# A nanobody against a Paenibacillus TetR regulator

The target is a TetR family transcriptional regulator from Paenibacillus.

Target sequence: MERQIEKQHQMRQKLTNRLLLHVRKNGFQGLKMDEISKIMDISRATLYKYFSTKEDIITFIVSAFVEYIHEIIEDSDSDQLFVQRFQQTFEQTILLKEYITDIFLRELENSYPENYERLKEAMKQREDQELAFYDEGIKEGFFNKIDGRLIIMQDEILSNVLDVKYLMENHLTVYQVLFDYYTLKKFQLFKPDKIKMMDDNLMIPRIEHMAQKISKNLY

Starting nanobody, numbered sequentially along the chain: EVQLVESGGGLVQAGGSLRLSCAASGFTFSNYLMTWYRQAPGKEREWVAAITSNGRAYYADSVKGRFTISRDNSKNTVYLQMNSLKPEDTAVYYCNVGRDILDLLSKDYWGQGTQVTVSS

Here is the predicted structure of the unmutated complex.
């Protein structure tokens, strides 16, 4: 029973991951179950084996986002160093911005307001934790005294710069943009004497990996 | 079910060599960034090396020139060749596959670790 439930959940994850790449870009309001089965590359009969309605699929996606947000909230309460927490938070922000897009949120609010409220509440909880992290860094002498709300709001620029037209017109790669944004946040946030202590070697392969995958999705 | 199983640890004298292996199953191995971490007693877990899906390798400063990470996608295995070992390399070594940007719904996974002890 438990093994069968876990296998079904894993298949649901695999199928919805295929749909998510489409939905994050184009939304879901116009999609019918037939179109969804084609995007997932399965028969309609197989789709109904795992999901009864489009709402069930979207609810599954929202629940996965909420679960992920709760996981990263728990991780932030660990005894990690400020540098490691900053680097982790940067990667998590890129991840969330790539999937929780303006079009997804707008359509979610219009079509499934209960799911919208679940997701917004989780996002607010993460925002509160990010603010607490920035405040603690200021208190402990790691971060420059900058309003954390501005730092969080600044992340909204990512949707504008991770755009194929912008990148092509300016001869930029996703890697260049992500690494420069990481560098910008690092120098904005950390006091100069703390920057000397930072080891960016881990972030290079992490940013390269993210950039490779985001580039494949864009083009 | 995702599984990562490390092997190849042991006791070795300073200056010696070991090769660690991490056998992976339950996911499309060739699409993922694979990472080695280590944790010495009383210390925080630290990263050691990472290898991208297309085979590019990256290293922590403390192991550059001594360690080599590699992968064999046909065997779903990542390796860590450790040369010129020092007592400071003594730790439990962990294999990791992190959550992918295009697979947000998956989870981070860790192996159980393999002990490496370098005697002086």
């Amino acid at each position: 029973m438990e093994r069968q439930i876990e296998k079904q959940h894993q298949m649901r994850q695999k199928l919805t991951n295929r749909l998510l790449l489409h939905v994050r870009k184009n939304g879901f309001q116009g999609l019918k179950m037939d179109e969804i089965s084609k995007i997932m590359d399965i028969s309609r009969a197989t789709l109904y084996k795992y999901f009864s309605t489009k709402e069930d699929i979207i609810t599954f996606i929202v629940s996965a986002f909420v679960e992920y947000i709760h996981e990263i909230i728990e991780d932030s309460d660990s005894d990690q160093l400020f540098v490691q927490r900053f680097q982790q938070t940067f990667e998590q922000t890129i991840l969330l911005k790539e999937y929780i897009t303006d079009i997804f949120l707008r359509e979610l609010e219009n079509s499934y307001p209960e799911n919208y409220e679940r997701l917004k509440e989780a996002m607010k909880q993460r925002e509160d934790q990010e603010l607490a992290f920035y405040d603690e860094g200021i208190k402990e002498g790691f971060f420059n005294k900058i309003d954390g709300r501005l730092i969080i709001m600044q992340d909204e620029i990512l949707s504008n710069v991770l755009d194929v037209k912008y990148l092509m017109e300016n001869h930029l790669t996703v890697y260049q943009v992500l690494f420069d944004y990481y560098t910008l946040k690092k120098f904005q946030l950390f006091k100069p004497d703390k920057i000397k202590m930072m080891d960016d070697n881990l972030m290079i392969p992490r940013i390269e990996h993210m950039a490779q995958k985001i580039s494949k999705n864009l083009y | 079910e995702v599984q990562l199983v490390e092997s190849g640890g042991g006791l070795v004298q300073a200056g010696g060599s070991l090769r660690l292996s991490c056998a992976a199953s339950g996911f499309t191995f060739s699409n993922y960034l694979m990472t080695w971490y280590r944790q010495a007693p009383g210390k925080e877990r630290e990263w050691v090396a990472a290898i991208t899906s297309n085979g590019r390798a990256y290293y922590a400063d403390s192991v550059k020139g001594r360690f080599t990470i590699s992968r064999d996608n046909s065997k779903n295995t990542v390796y860590l060749q450790m040369n010129s070992l020092k007592p400071e390399d003594t730790a439990v070594y962990y294999c990791n596959v992190g959550r992918d940007i295009l697979d947000l719904l998956s989870k981070d996974y860790w192996g159980q670790g393999t002990q490496v002890t370098v005697s002086s």

Nothing here is measured in a lab: all structures and effects on binding are a model's predictions.

## CDR1 and the far end of CDR3

What happens when the binder changes Y to S at position 32 and S to Y at position 106? Y32, in CDR1, only grazes target H209, and S106, in CDR3, has no lasting contact.

Result: The design comes out ahead in the prediction and becomes the running best. S32 still grazes H209, while Y106 lies against target Y68 and E71, and binder D108 gains a salt bridge to target R206. The ring's added surface is a plausible reason, although the two changes are not separated here.

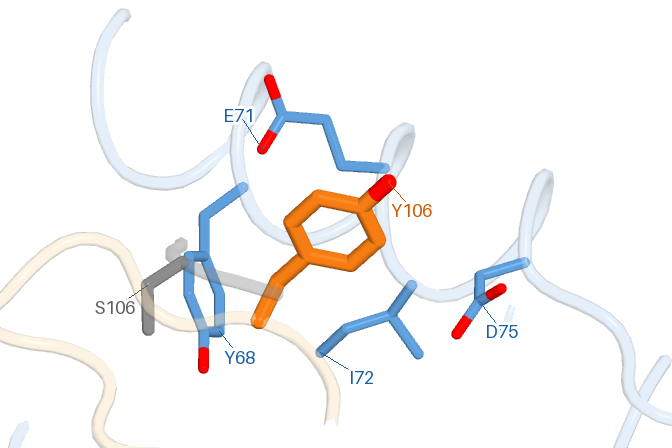
S to Y at position 106 near target Y68 and E71, with the old binder overlaid on the new pose, the old side chain gray, the new one orange and target residues blue. Dashes in these pictures mark polar contacts in a single prediction; only those that persist from model to model count as bonds in the text.

How does L to R at position 33 fare? This CDR1 leucine rests against target P205, R206 and H209.

Result: The calculation strongly disfavors it and cannot place the binder reliably. Arginine probably fits poorly because it brings extra length and a positive charge next to R206.

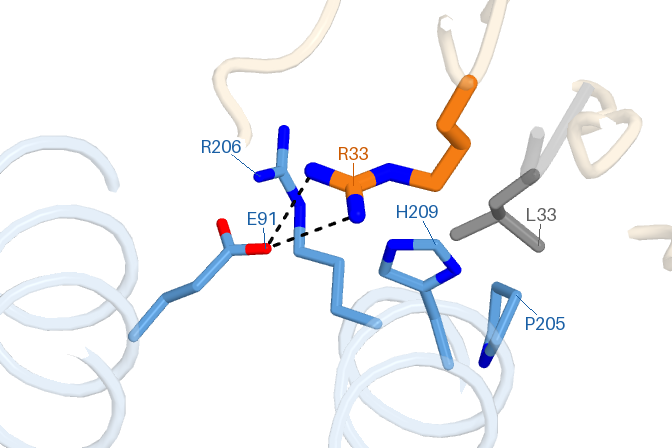
L to R at position 33, with target P205, R206 and H209.

What about Y to F at position 106 with D to S at position 108? Y106 covers target Y68 and E71, while D108 pairs with target R206 and sits near the like-charged E91.

Result: The pair is predicted to be deleterious. F106 keeps the ring's contacts and adds target E67, but S108 falls out of contact. That points to the lost salt bridge more than the missing hydroxyl, though neither change is tested alone.

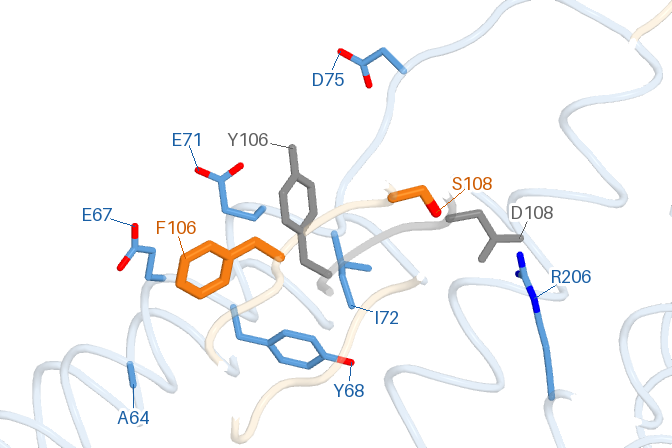
Y to F at position 106 and D to S at position 108, with target E67, Y68, E71 and R206.

What follows from Y to K at position 106 and K to R at position 107? The tyrosine meets target Y68 and E71, and K107 lies against target D75.

Result: The changes are predicted to be neutral and are not kept. K106 still touches Y68 and E71 and forms a salt bridge with target E67, while R107 pairs with E71. On this acidic patch, charge pairing may make up for the lost ring.

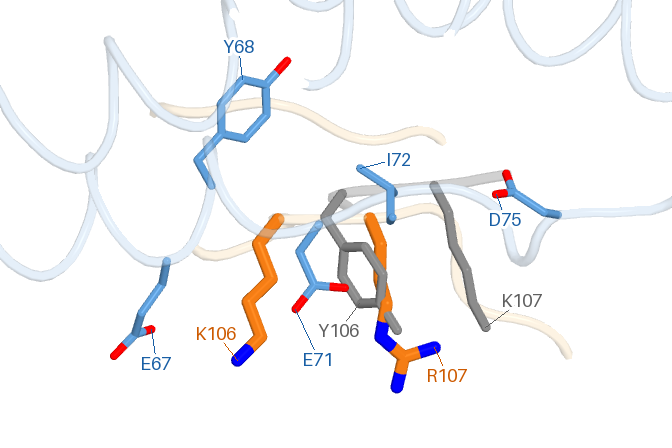
Y to K at position 106 and K to R at position 107, with target E67, Y68, E71 and D75.

## The body of CDR3 and neighboring CDR1

What do G to S at position 98 and I to A at position 101 do? G98 lightly brushes target R206, and I101 nestles among the target's aromatic F65, Y68 and Y99.

Result: This design falls behind the running best in the prediction. The binder moves, S98 hydrogen bonds to R206 while binder Y37 stops doing so, and A101 only skims the target. A methyl group likely fills too little of the hydrophobic site, but the serine may share the blame.

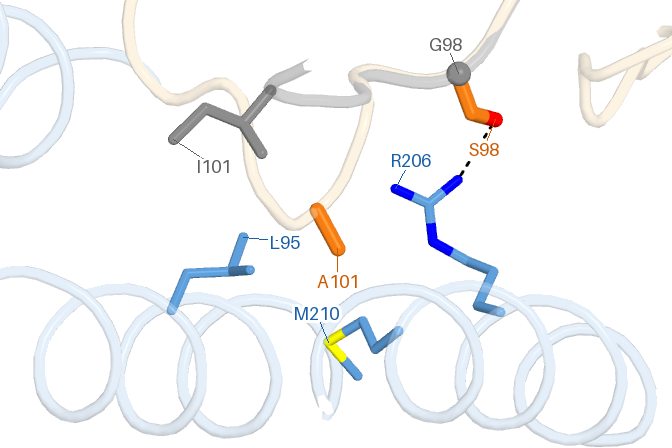
Overlay of I to A at position 101 and G to S at position 98, with target L95, R206 and M210.

And I to V at position 101 with Y to Q at position 106? Both original residues touch target Y68, with I101 also reaching F65 and Y99, and Y106 reaching E71.

Result: The combination is predicted to be harmful. The binder settles differently, and neither new side chain stays in contact. Losing hydrophobic surface at two places around Y68 may loosen the loop's seating.

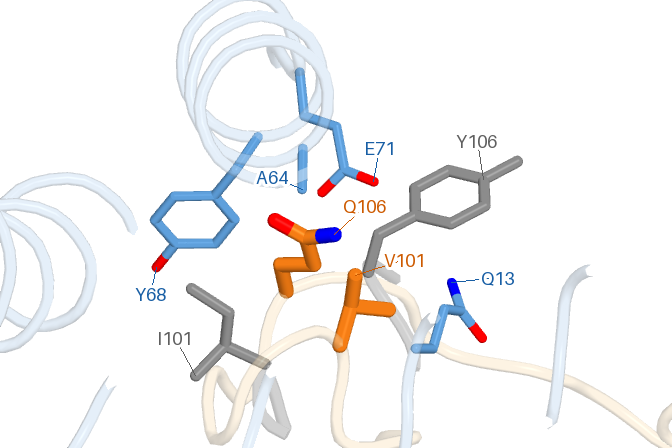
Overlay of I to V at position 101 and Y to Q at position 106, with target Q13, A64, Y68 and E71.

What does Y to R at position 106 do alone, replacing the ring beside target Y68 and E71?

Result: It is disfavored by the calculation. R106 finds no stable partner, the binder repositions, and its I101 leaves target F65 and Y68. Lysine was tolerated here alongside a second change, so positive charge by itself seems insufficient. Staying against Y68 and E71 may matter more.

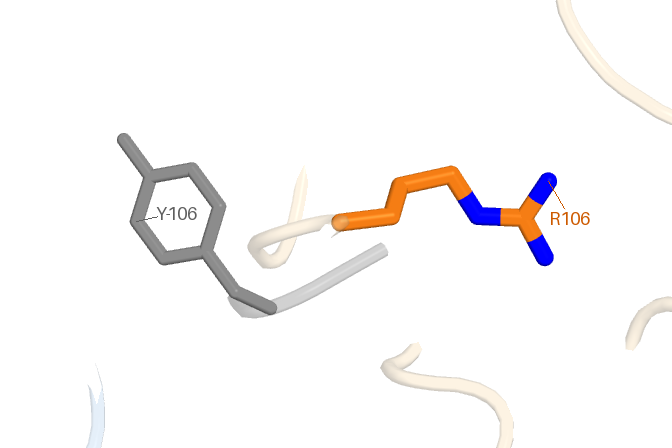
Overlay of Y to R at position 106, with no target residue near enough to draw.

How about N to D at position 31 and R to N at position 99? N31 brushes target H209 and K213. R99 runs along target Q88, E91 and L95, close to the positively charged R206.

Result: The design draws level in the prediction, and the running best stays. D31 grazes H209 and N99 leaves the target. Relief from repulsion by R206 might offset the lost contacts.

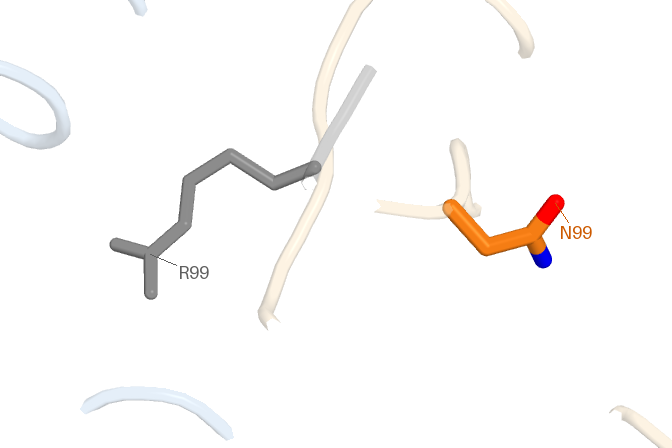
Overlay of R to N at position 99, with no target residue in drawing range.

What comes of S to G at position 32 with L to Y at position 33? S32 makes only glancing contact with target H209, whereas L33 sits against P205, R206 and H209.

Result: The prediction puts this design far behind, with no dependable binding geometry. Taken with the earlier arginine, this suggests that position 33 has little room for a larger, more polar side chain. Glycine could also make CDR1 too flexible.

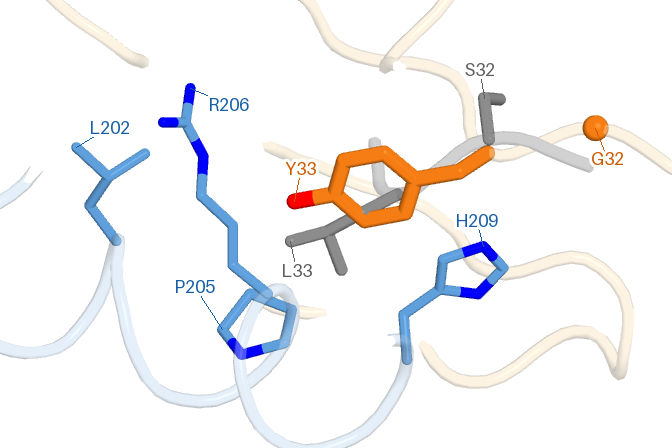
L to Y at position 33 and S to G at position 32, with target P205, R206 and H209.

## CDR2 and CDR3 along the target's C-terminal helix

What is the effect of Y to N at position 58 and D to Q at position 100? Y58, in CDR2, spreads over target I204, P205 and E208, and D100 forms a salt bridge with target K213.

Result: Together they are predicted to be strongly deleterious. The binder moves, N58 keeps I204 and P205 but loses E208, and Q100 lets go of K213. Binder I101 also slips off target F65 and Y99. The missing ring, the missing charge or both could be responsible.

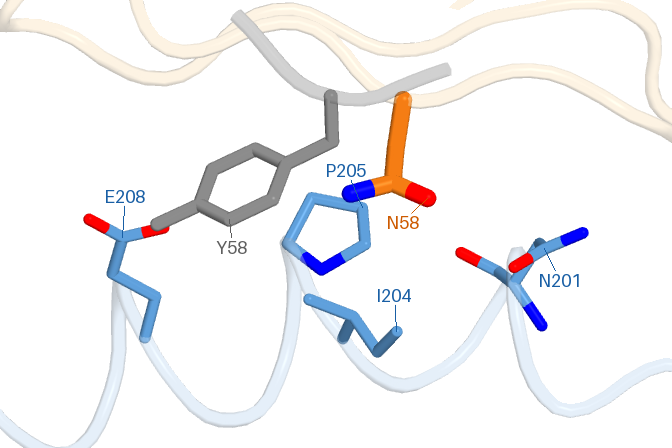
Y to N at position 58, with target I204, P205 and E208.

Where do T to Y at position 52 and R to Q at position 99 lead? T52, in CDR2, skims target P205, E208 and Q212, while R99 contacts target Q88, E91 and L95.

Result: The design comes out far behind in the prediction, and its placement on the target is uncertain. Since an earlier design tolerated losing R99, crowding by the bulky tyrosine is the likelier cause.

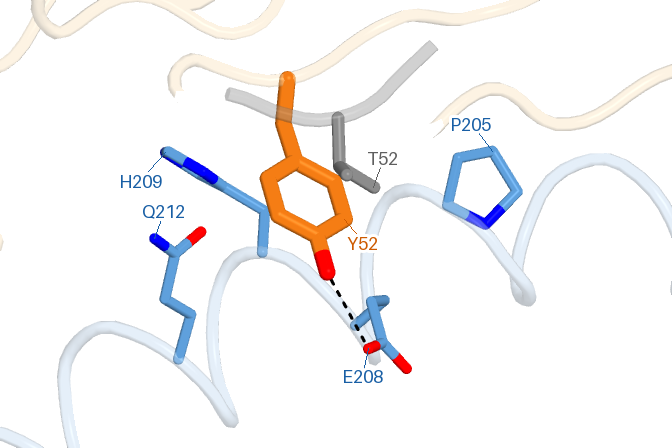
T to Y at position 52, with target P205, E208, H209 and Q212.

What does G to A at position 98 do? This glycine, at the base of CDR3, is just within reach of target R206.

Result: The change is predicted to be beneficial and joins the running best. A98 only brushes target R206 and H209, but the binder reseats. Its framework residues E44, R45 and W47 gain contacts with target Q80, D79 and D199 respectively, while its Y37 loses the hydrogen bond to R206. Alanine's own contacts explain little, so it may act by restricting the loop's backbone.

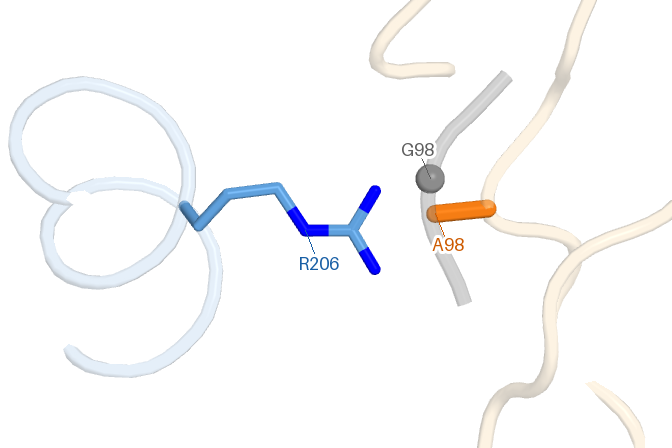
G to A at position 98, beside target R206.

How do Y to S at position 58 and Y to E at position 109 compare with this running best? Y58 covers target I204 and P205 and hydrogen bonds to E208. Y109, in CDR3, has no regular partner on the target.

Result: The calculation heavily disfavors the pair. S58 retains only P205, E109 stays out of contact, and the framework loses its hold on target D79 and D199. A second large setback on shrinking position 58 suggests that its tyrosine matters, though both designs carry another change.

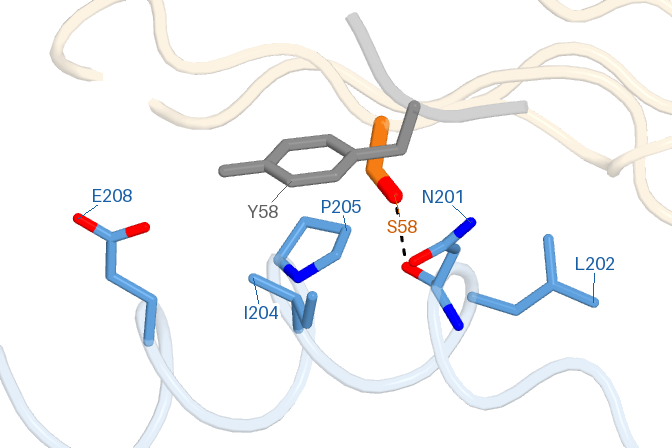
Y to S at position 58, with target I204, P205 and E208.

## CDR3 from tip to base, and the edge of CDR2

What about S to G at position 53 with L to Y at position 105? S53 grazes target Q212, and L105 now sits among target F65, Y68, L95 and Y99.

Result: These changes are predicted to be harmful. G53 loses its light contact, while Y105 keeps the leucine's partners and adds target L96. Binder I101 loses a backbone hydrogen bond to target Q13. The larger ring may displace the loop, though the glycine could contribute too.

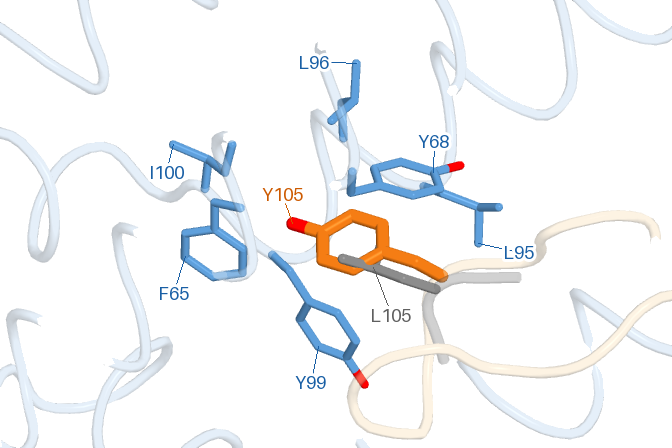
L to Y at position 105, among target F65, Y68, L95, L96 and Y99.

What happens with D to N at position 100 and L to G at position 104? D100 pairs with target K213, and L104 leans on target Y99, K213 and N217.

Result: The calculation favors this design, which becomes the running best. N100 gives up the salt bridge but lies against target H209 and K213, and G104 has no lasting contact. As the binder moves, its R99 gains salt bridges to target D75 and E91, and its Y37 meets target L202. Glycine may let the loop turn differently, but the credit belongs to the pair.

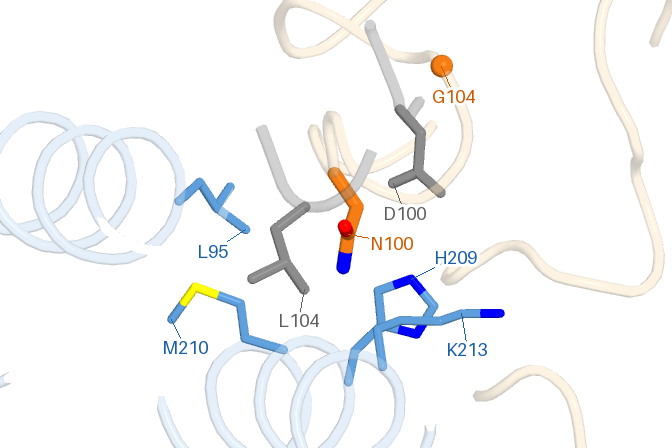
Overlay of L to G at position 104 and D to N at position 100, with target L95, H209, M210 and K213.

What if A to G at position 98 and Y to S at position 106 restore two starting residues? A98 brushes target R206, and Y106 covers target E67, Y68 and E71.

Result: The reversal is predicted to be very harmful. S106 hydrogen bonds to E67 but misses Y68 and E71, G98 drops out of contact, and binder R99 loses its bridge to target D75. This fits the earlier single changes, which suggest that both alanine and tyrosine contribute.

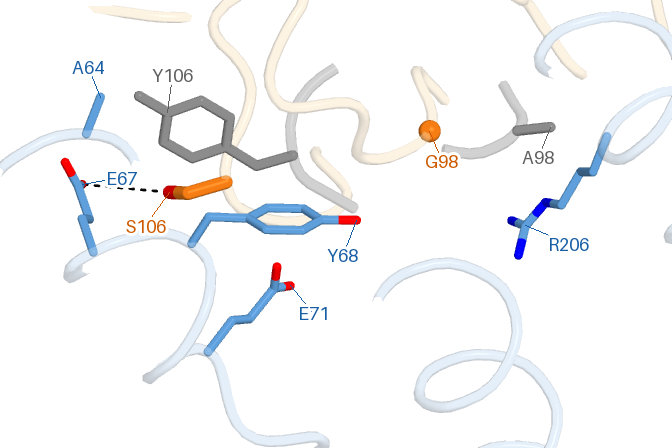
Y to S at position 106 and A to G at position 98, with target E67, Y68, E71 and R206.

How does T to L at position 52 fare alongside A to G at position 98? Both old residues touch the target lightly, T52 at P205 and E208, and A98 at R206.

Result: In the prediction, it trails the running best. L52 makes fuller contact with target P205, E208 and H209, yet binder R99 loses its salt bridges to target D75 and E91. Both designs that restore glycine lose the D75 bridge, hinting that A98 helps to position its neighbor. The leucine's own effect remains unclear.

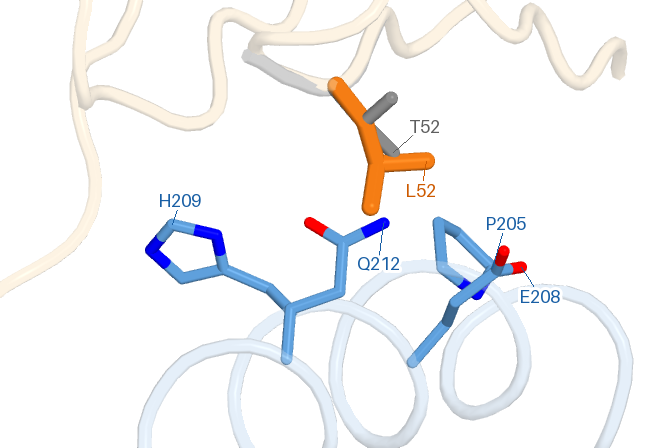
Overlay of T to L at position 52, with target P205, E208 and H209.

What do A to V at position 98 and D to N at position 108 bring? A98 grazes target R206, and D108 forms a salt bridge with that same arginine, near target E91.

Result: The design is strongly disfavored by the calculation. V98 and N108 make only glancing contacts, the binder moves, and its R99 again loses its bridges to target D75 and E91. Both replacements of D108 accompany setbacks, so its charge probably matters, although branched valine may also distort the loop's base.

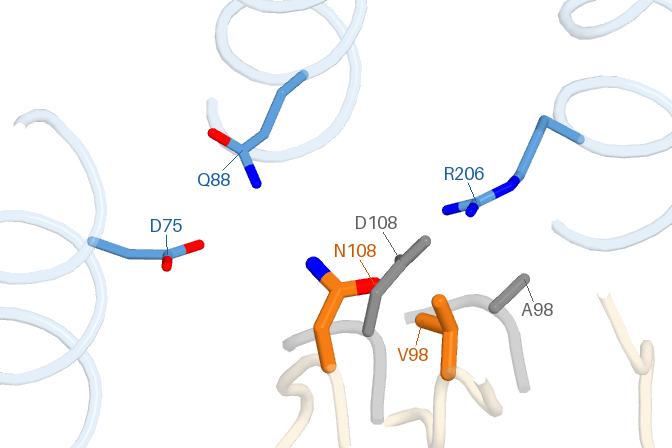
D to N at position 108 and A to V at position 98, with target D75, Q88 and R206.

## The whole interface

The best design overall carries Y to S at position 32, G to A at position 98, D to N at position 100, L to G at position 104 and S to Y at position 106. It comes out far ahead of the start in the prediction, and its interface is modelled with confidence.

Final sequence: EVQLVESGGGLVQAGGSLRLSCAASGFTFSNSLMTWYRQAPGKEREWVAAITSNGRAYYADSVKGRFTISRDNSKNTVYLQMNSLKPEDTAVYYCNVARNILDGLYKDYWGQGTQVTVSS

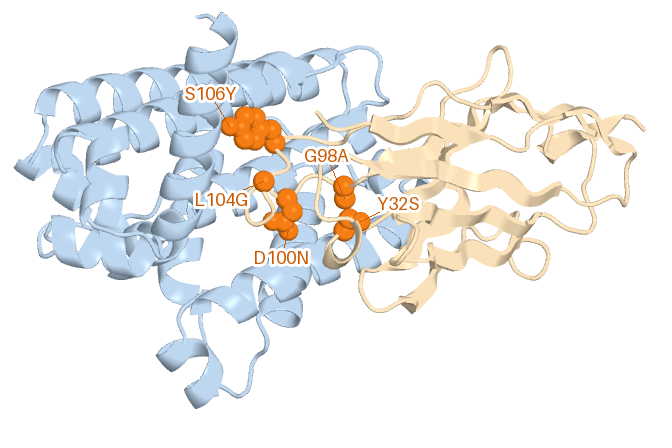
The final complex, with the target pale blue, the binder pale orange and side chains that differ from the start as orange spheres.

Along the target's C-terminal helix, the predictions favor a medium-sized hydrophobic residue at binder position 33 and a tyrosine at 58 that covers target I204 and P205 while hydrogen bonding to E208. In CDR3, they favor a full-sized hydrophobic side chain at 101 for target Y68, L95 and Y99, and one at 106 that stays against target Y68 and E71, as tyrosine does. They also favor alanine at 98, the pairing of N100 with G104, and an acidic residue at 108 facing target R206. In the final model, binder R99 and K107 meet the target's acidic E71, D75 and E91.

The predictions argue against arginine at binder positions 33 and 106. With less certainty, because the changes come in pairs, they also disfavor bulky rings at 33, 52 and 105, smaller side chains at 58 and 101, and removing the charge at 108.